The target was a glutaredoxin domain-containing protein.

Target sequence: MNFTVYSKDGCPYCDRIKQVLTLAKLQHVVYDLNTDFNRQEFYEEFGNGATFPQVTCNGKKLGGCTDTVHYLREHNFV

Starting nanobody (VHH), numbered sequentially along the chain: QVQLQESGGGLVQPGGSLRLSCAASGRNFSGYDWSWFRQAPGKEREFVATAMVVLDATFYADSVQGRFTVSRDNAKNTVYLQMNSLKPEDTAVYYCAIEDTSSGRDEPDYWGQGTQVTVSS

Predicted starting complex, target first:
């Protein structure tokens, strides 16, 4: 299971989901806005109006922090 | 009707401590995440702390890490914020908020009325 977190600085929900994945001992990588991607690339990937964070698992889009926590609970990862 | 009521705010000297409480009524929120936000004059509202149900995890803004402690008492349907080593920059209206983890939105669903915290000599 490989999670990817698309994150930006100053984003409490981004920091929250990163910590949840770490505490749950789930493998993840973090891509940071303006280091690993820009806003245009973000909107092309996740849709105009998308917010941070965005999380994928093995390429499947899960949504933001709230959606990802819900997914983890439903599938008994937490 | 859901109501969130903060209390415990006031005037305190730098280096002092305060304990904020937020009691919820109208519904049991033991299965929900509780958060604290604050808004200083002329600034945008900012995140302070969260007490999560999942993993019993707590999370803090960098500006308060190590000084503030969030906790919850599910039997009293209440969340607390213990604020130590207070600084003038902690002056703000503090709001409690409740987040429904099944809502699909990264934002609080319920907000309190706020309580003023003033840190000044």
């Amino acid at each position: 299971m490989n999670f990817t977190v698309y994150s930006k600085d100053g984003c409490p929900y981004c920091d929250r989901i990163k910590q949840v994945l770490t505490l749950a001992k789930l493998q993840h990588v973090v891509y940071d806005l303006n280091t690993d991607f820009n806003r245009q690339e973000f909107y092309e990937e996740f849709g105009n109006g998308a917010t941070f964070p965005q999380v994928t698992c093995n390429g499947k889009k899960l949504g933001g922090c709230t959606d990802t926590v819900h997914y983890l609970r439903e599938h008994n990862f937490v | 009707q859901v109501q969130l009521q903060e209390s415990g705010g006031g005037l305190v000297q730098p280096g002092g401590s305060l304990r904020l409480s937020c009691a919820a009524s109208g519904r049991n929120f033991s299965g929900y995440d509780w958060s604290w936000f604050r808004q200083a004059p002329g600034k945008e509202r900012e995140f302070v702390a969260t007490a999560m149900v999942v993993l019993d995890a707590t999370f803090y803004a960098d500006s308060v890490q190590g000084r503030f402690t969030v906790s919850r008492d599910n039997a009293k349907n209440t969340v607390y914020l213990q604020m130590n080593s207070l600084k003038p920059e902690d002056t703000a209206v503090y709001y409690c908020a409740i987040e429904d983890t099944s809502s699909g939105r990264d934002e609080p669903d319920y907000w309190g009325q706020g309580t003023q915290v003033t840190v000044s000599s």

All structures and binding effects described here were predicted by computation, and none was measured experimentally.

The first candidate carried the binder mutations V54L and T101A. Val54 in CDR2 had rested against the target's Val69 and Val78, while Thr101 in CDR3 had grazed Thr66, His70 and Arg73. The pair was predicted to disfavor binding, so the starting design remained the parent sequence. Leu54 additionally reached target Arg73, but its neighbor Leu55 lost contact with Val78, suggesting that a larger side chain crowded this patch.

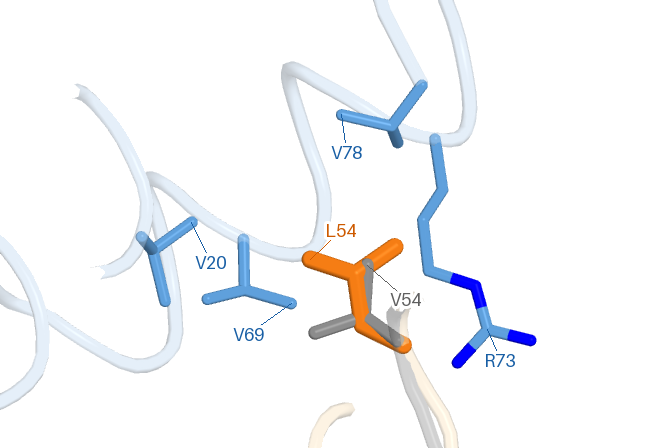
V54L is shown with the old side chain in gray, the new one in orange, and target Val20, Val69, Arg73 and Val78 in blue. Each close-up shows one of several predicted models, with close polar atoms joined by dashes; the text follows the consensus of the predictions, so the two can differ.

A57Y and R105Y changed a CDR2 alanine that had brushed target Leu23 and a CDR3 arginine whose backbone had hydrogen-bonded to target Thr66. With both applied, predicted binding fell steeply. The candidate could not be placed reliably on the target, leaving it unclear whether added bulk at 57 or the loss of the arginine mattered more.

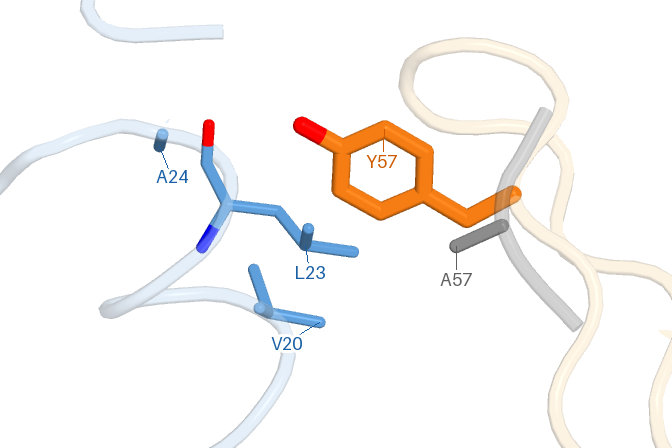
A57Y is shown with target Val20, Leu23 and Ala24.

E99D and S103P both lay in CDR3. Glu99 had formed a salt bridge with target Arg16 and had both packed against and hydrogen-bonded to Tyr13, while Ser103 had skimmed Thr66. This candidate's computed binding was weaker than the parent sequence's. Asp99 preserved the glutamate's interactions, Pro103 lay near target Asp67, and the backbone of binder Gly104 gained a hydrogen bond to Asp67. The contacts did not explain the decline.

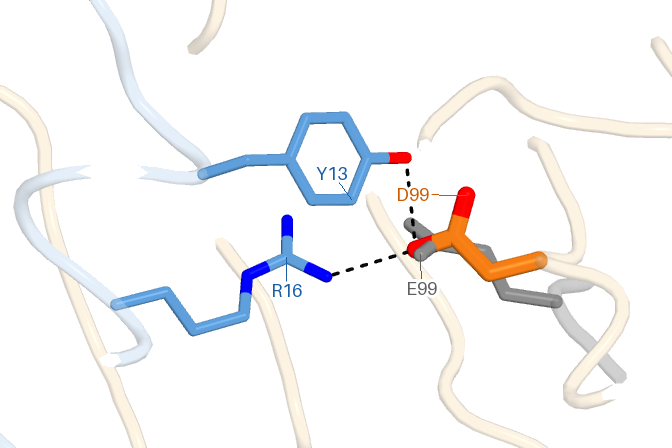
E99D is shown with target Tyr13 and Arg16.

T58P and S103D altered two marginal contacts, those of Thr58 with target Gln19 and Ser103 with target Thr66. Together they were predicted to work against binding. Pro58 stayed near Gln19 and Asp103 lay near target Asp67. Binder Gly31 and Val53 picked up Arg73, and Leu55 picked up Val20, but Arg105 and Glu107 lost their backbone hydrogen bonds to Thr66 and Tyr13. Those CDR3 losses may have outweighed the gains.

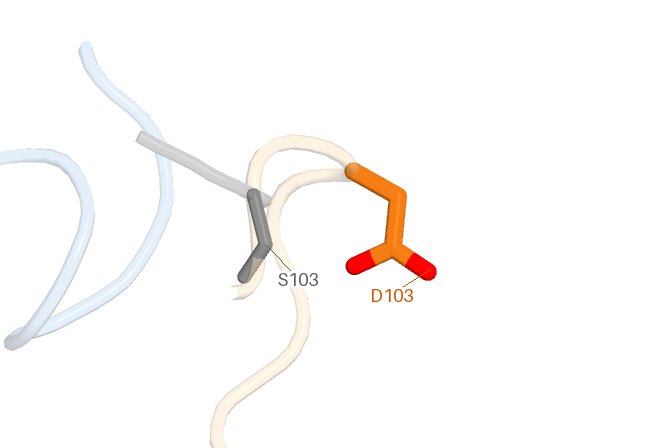
S103D is shown with the old binder laid onto the new pose and no target residue close enough to draw.

N28S changed a CDR1 residue with no consistent target contact, and R105S accompanied it at the position whose backbone bonded to target Thr66. With these in place, modelled binding dropped sharply, and no dependable complex emerged. Since Asn28 lay outside the interface, the arginine was the likelier loss, although its backbone bond did not reveal why the side chain should matter.

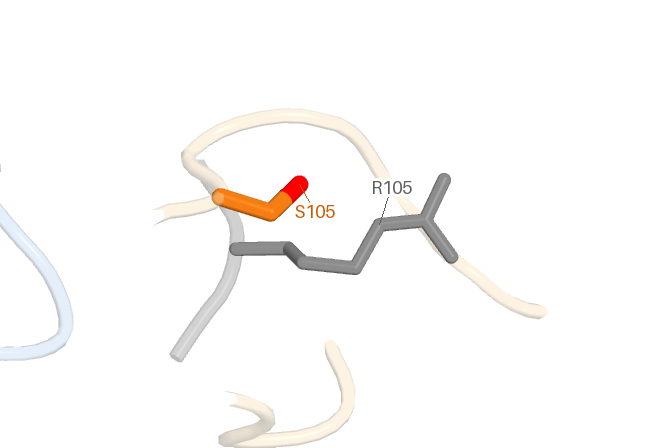
R105S is shown with no target residue close enough to draw.

S103K was paired with D106S. Ser103 had only brushed target Thr66, whereas Asp106 had nestled against Tyr13, Gly64 and Cys65, hydrogen-bonding to Thr66 and to the backbone of Cys65 and Thr66. Predicted binding was far weaker than the parent sequence's, with no settled binding arrangement. Target Cys65 and Thr66 begin a helix, where exposed backbone amides typically welcome a carboxylate. Serine probably could not fill that role.

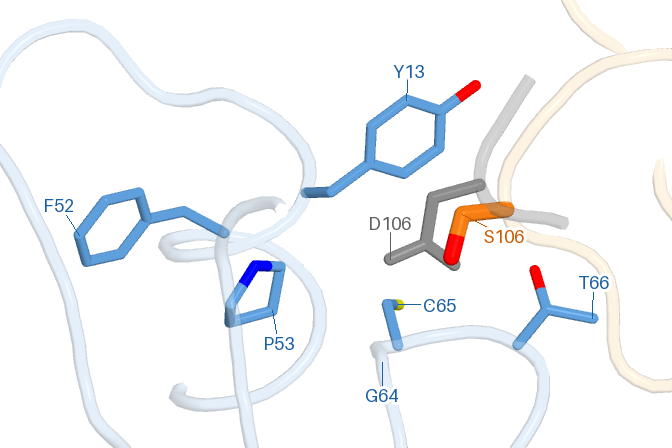
D106S is shown with target Tyr13, Phe52, Pro53, Gly64, Cys65 and Thr66.

V54T and T101P replaced the valine lying against target Val69 and Val78 and the threonine loosely adjoining Thr66, His70 and Arg73. The mutations were predicted to favor binding, and both entered the parent sequence. Thr54, similar to valine in size, kept the packing and added a hydrogen bond to Arg73. Pro101 still grazed Thr66 and His70. Either the new bond or a stiffer CDR3 could have helped.

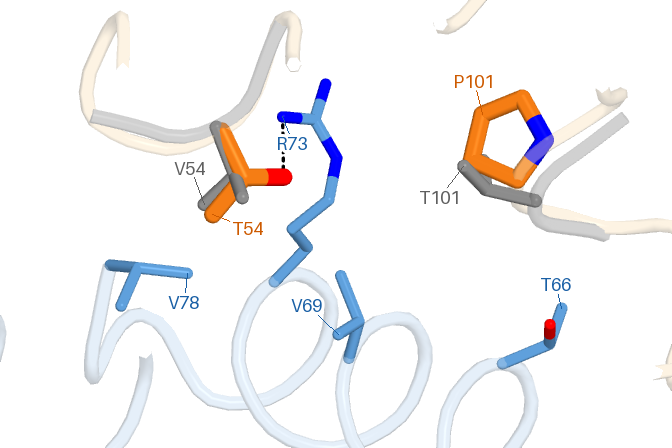
V54T and T101P are shown with target Thr66, Val69, Arg73 and Val78.

D100N and D106L removed two CDR3 charges: Asp100 had lightly touched target Thr66, and Asp106 had held the helix end at Cys65 and Thr66. When they were introduced, computed binding went far down, and the binder's placement became uncertain. Leucine's side chain cannot accept hydrogen bonds, so this result, like the serine one, suggested a need for the carboxylate at 106, though neither mutation was tested alone.

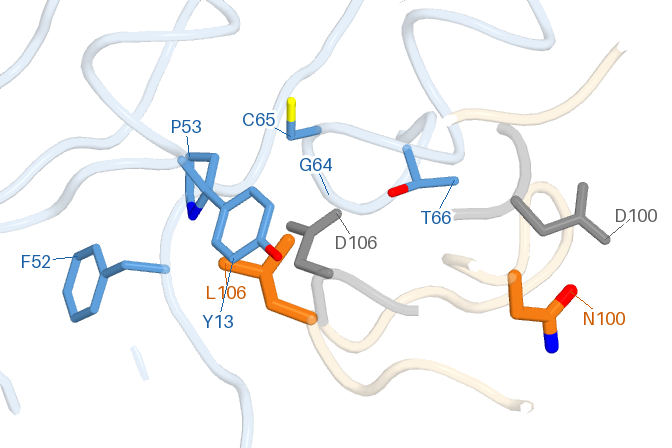
D106L and D100N are shown with target Tyr13, Phe52, Pro53, Gly64, Cys65 and Thr66.

M52S came with P101N. Met52 in CDR2 had stretched across target Arg16, Val20 and Val69, and Pro101 had skimmed Thr66 and His70. The candidate was expected to bind much more weakly than the parent sequence and gave no reliable complex. Serine was probably too small to cover the methionine's patch, and losing the proline may also have loosened CDR3.

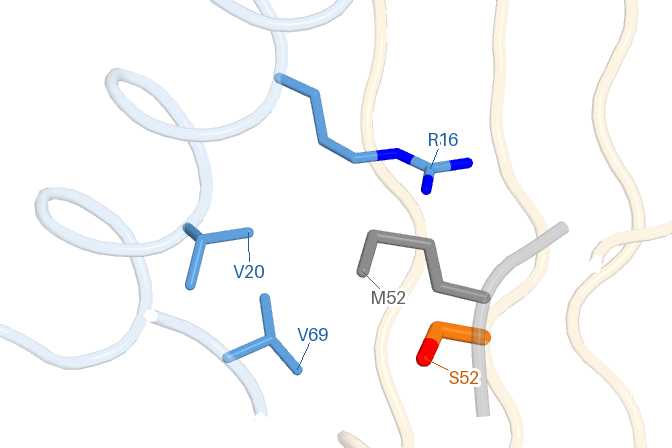
M52S is shown with target Arg16, Val20 and Val69.

V53L and E107D changed a valine at the edge of target Arg73 and a glutamate whose backbone hydrogen-bonded to target Tyr13. Their predicted influence on binding was about neutral, and they were not kept. Leu53 made no lasting contact, binder Thr54 gained packing against Arg73, and Asp107 retained the bond to Tyr13. A backbone interaction plausibly cared little about the acid's length.

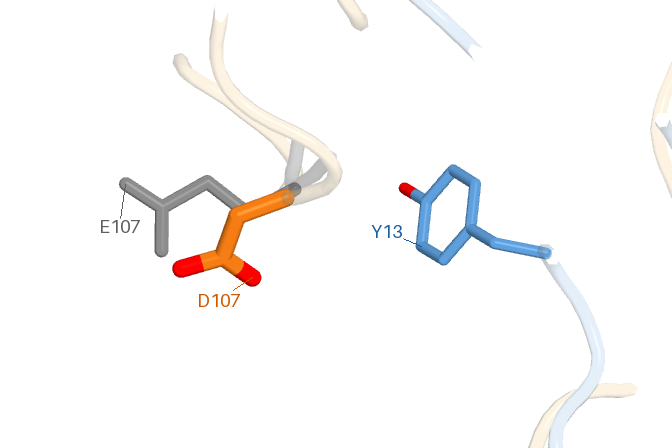
E107D is shown with target Tyr13.

V53I and P108K affected light contacts with target Arg73 and Tyr13, respectively. With both present, predicted binding fell a long way, and no trustworthy placement was found. Because position 53 had tolerated leucine, suspicion fell more on Lys108, which removed a proline's constraint on CDR3 and may have brought a positive charge toward target Arg16.

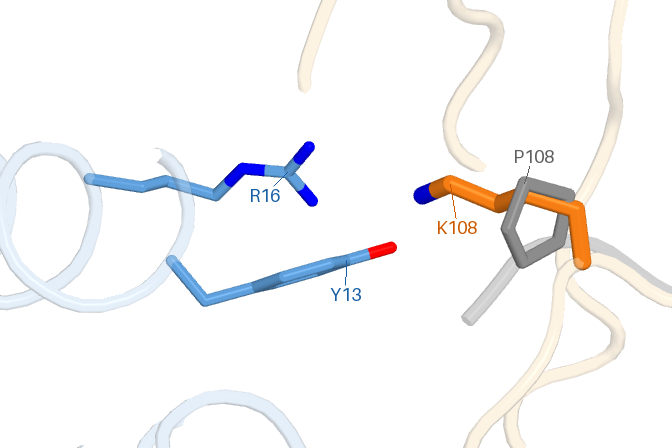
P108K is shown with target Tyr13 and Arg16, the variant laid onto the earlier design's pose.

S35N and R105D changed a CDR1 serine just within reach of target Arg16 and the arginine backbone-bonded to target Thr66. Modelled binding was far weaker than the parent sequence's. Asn35 hydrogen-bonded to Arg16 and Asp105 kept the backbone bond, while binder Thr54 lost its hydrogen bond to Arg73. These shifts hardly explained so large a drop, but every replacement of Arg105 had fared badly, hinting that its charge or length mattered.

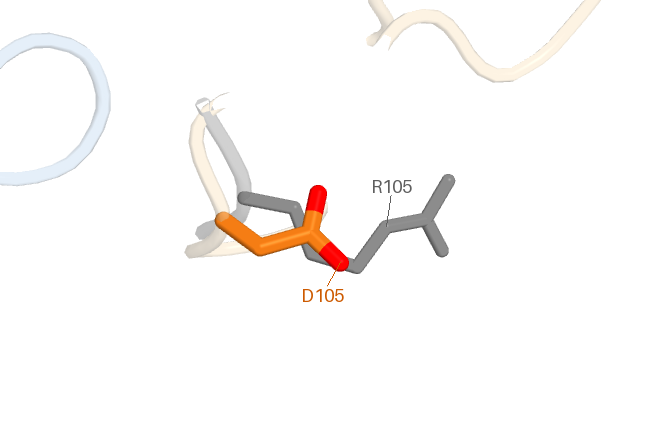
R105D is shown with no target residue close enough to draw.

G104S and P108L replaced a glycine that had brushed target Thr66 and Asp67 and the proline beside target Tyr13. The pair was predicted to disfavor binding strongly, leaving no well-defined complex to inspect. Glycine permits unusual backbone angles and proline restricts them, so either mutation might have disturbed the loop presenting binder Asp106.

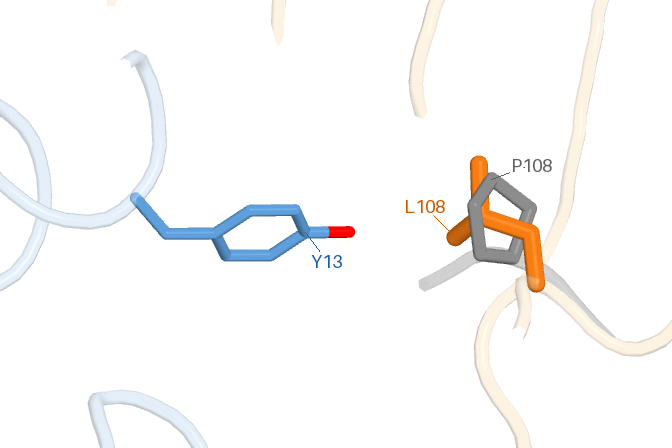
P108L is shown with target Tyr13, the variant laid onto the earlier design's pose.

T50W was then combined with P108L. Thr50 in CDR2 had leaned on target Arg16 and hydrogen-bonded to it, and Pro108 had grazed Tyr13. Once both were applied, computed binding declined steeply. Trp50 covered target Pro12, Tyr13 and Arg16 but lacked the hydrogen bond, Leu108 remained marginal, and binder Glu99 gained a hydrogen bond to Thr66. Arg16 may have preferred a small polar partner, though losing Pro108 could equally have been responsible.

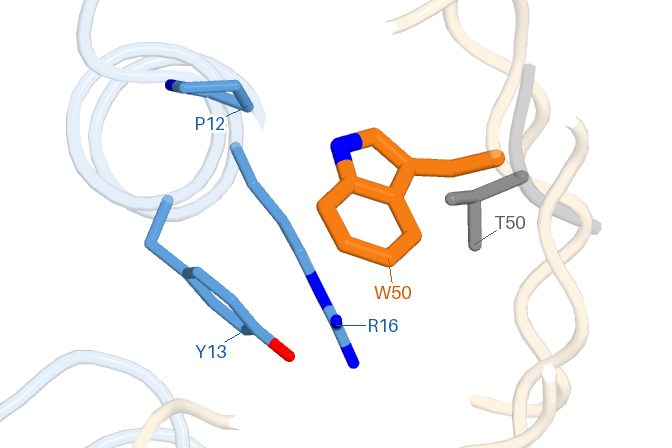
T50W is shown with target Pro12, Tyr13 and Arg16.

E99W and S103I put hydrophobic residues in place of the glutamate engaging target Tyr13 and Arg16 and the serine near Thr66. Expected binding was much weaker than the parent sequence's, and the binder found no consistent position. Tryptophan cannot form the salt bridge that both acids had made with Arg16, which was the likeliest explanation.

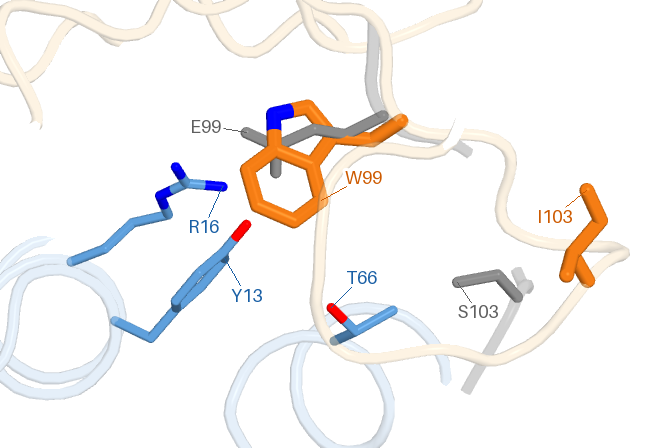
E99W and S103I are shown with target Tyr13, Arg16 and Thr66, the variant laid onto the earlier design's pose.

T54I accompanied G104S. Thr54 had touched target Val69 and Val78 and hydrogen-bonded to Arg73, while Gly104 had skimmed Thr66 and Asp67. The mutations were predicted to disfavor binding. Ile54 packed more widely, against Val20, Val69, Arg73 and Val78, but without the hydrogen bond, and Ser104 only brushed Asp67. As with leucine, extra hydrophobic bulk at 54 seemed unhelpful, although the lost glycine may have contributed.

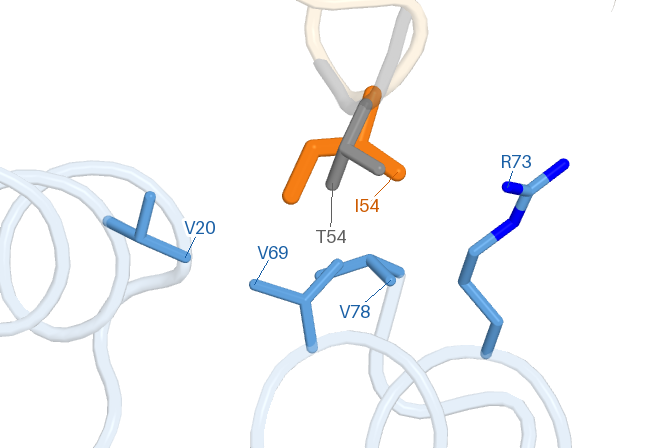
T54I is shown with target Val20, Val69, Arg73 and Val78.

A57S and F59Q made CDR2 more polar. Ala57 had grazed target Leu23, and Phe59 had lain against Arg16 and Gln19. With these applied, predicted binding went up, and both joined the parent sequence. Gln59 still packed against Arg16 and now hydrogen-bonded to it and to the backbone of target Pro12, while Ser57 lay near Gln19 and Leu23. The backbone of binder Thr58 gained a bond to Gln19, although Met52 left Val20 and Thr54 lost its bond to Arg73. Hydrogen bonding probably suited this polar helix face better than an aromatic ring did.

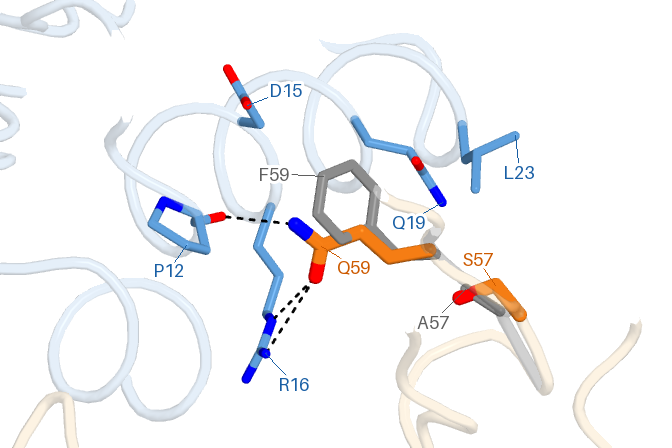
F59Q and A57S are shown with target Pro12, Asp15, Arg16, Gln19 and Leu23.

M52V and V53L changed adjacent CDR2 residues, with Met52 now resting on target Arg16 and Val53 just reaching Arg73. The candidate's computed binding was far below the parent sequence's, with no reliable placement. Leu53 had been tolerated earlier, so Val52 was the likelier cause. Like serine, it may have lacked methionine's reach.

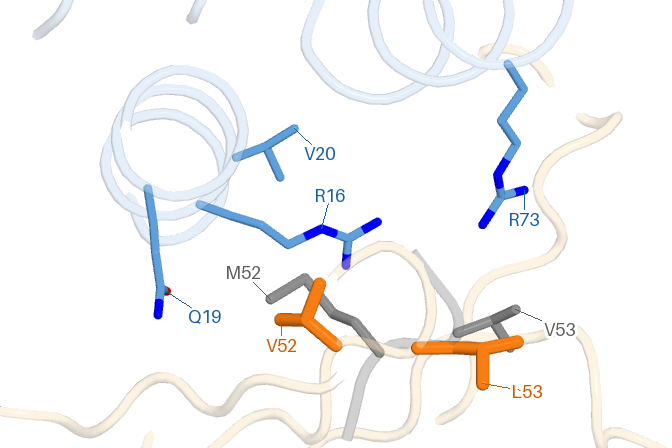
M52V and V53L are shown with target Arg16, Gln19, Val20 and Arg73.

E99D and D100T shortened the acid engaging target Tyr13 and Arg16 and neutralized its neighbor, which had brushed Thr66. The pair was predicted to favor binding and was carried forward. Asp99 kept the glutamate's interactions and added packing against Thr66, while Thr100 stayed peripheral. Binder Asp33 gained a salt bridge with Arg16, Tyr32 met His70 and Met52 met Gln19, whereas Thr54 left Val69 and Val78 and Leu55 left Ala24. The binder may have shifted to bring CDR1 into play. Because E99D had lost ground alongside S103P in an earlier parent sequence, it could not take the credit alone.

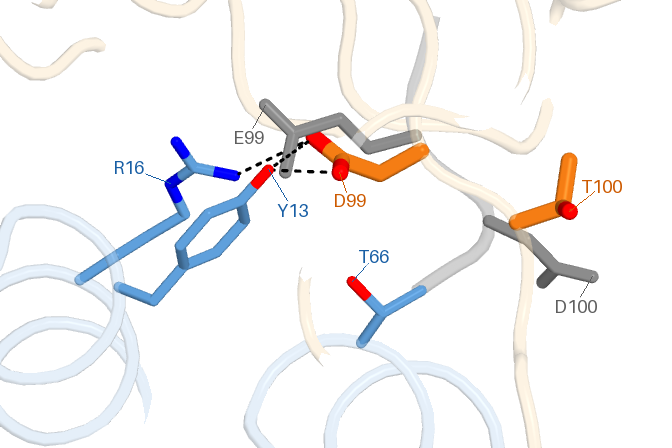
E99D and D100T are shown with target Tyr13, Arg16 and Thr66, the old binder laid onto the new pose.

That candidate was the best overall, combining V54T, A57S, F59Q, E99D, D100T and T101P. Its predicted binding was far better than the starting design's, and its interface was modelled with confidence.

Final sequence: QVQLQESGGGLVQPGGSLRLSCAASGRNFSGYDWSWFRQAPGKEREFVATAMVTLDSTQYADSVQGRFTVSRDNAKNTVYLQMNSLKPEDTAVYYCAIDTPSSGRDEPDYWGQGTQVTVSS

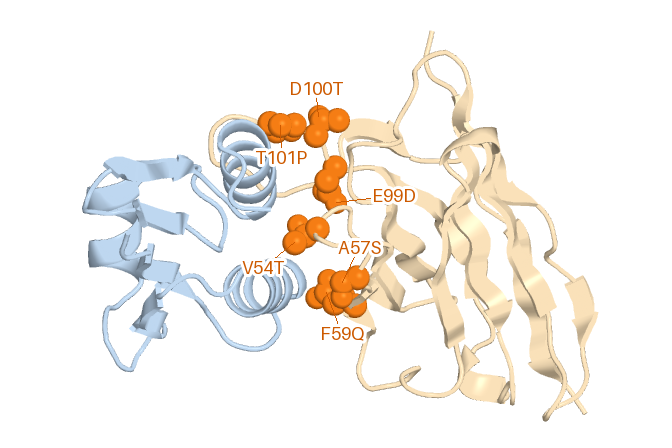
The whole final complex is shown with the target in pale blue, the binder in pale orange, and side chains differing from the start as orange spheres.

The predictions favored a binder that surrounded target Arg16 with acidic and polar partners. In the final design, binder Asp33 and Asp99 supplied salt bridges, Thr50 and Gln59 supplied hydrogen bonds, and the long Met52 side chain packed alongside. On the same target helix, framework Phe47 covered Pro12, Ser57 and the Thr58 backbone bonded to Gln19, and Thr54 and Leu55 rested on Val20 and Leu23.

They also favored an aspartate at binder position 106, seated against target Tyr13 and the helix end at Cys65 and Thr66. The surrounding loop supported it: Pro101 lay against target Thr66 and His70, the backbone from Ser102 to Gly104 bonded to Asp67, and Arg105 reached the backbone of target Gly49.

The predictions argued against removing the acid at binder position 99 or 106, shortening Met52, putting larger hydrophobic residues at 50 or 54, and replacing Gly104, Arg105 or Pro108, however modest their contacts first looked. Since mutations always came in pairs, these preferences remained inferences. Overall, well-placed polar groups and a preserved CDR3 shape appeared to serve predicted binding better than added hydrophobic bulk.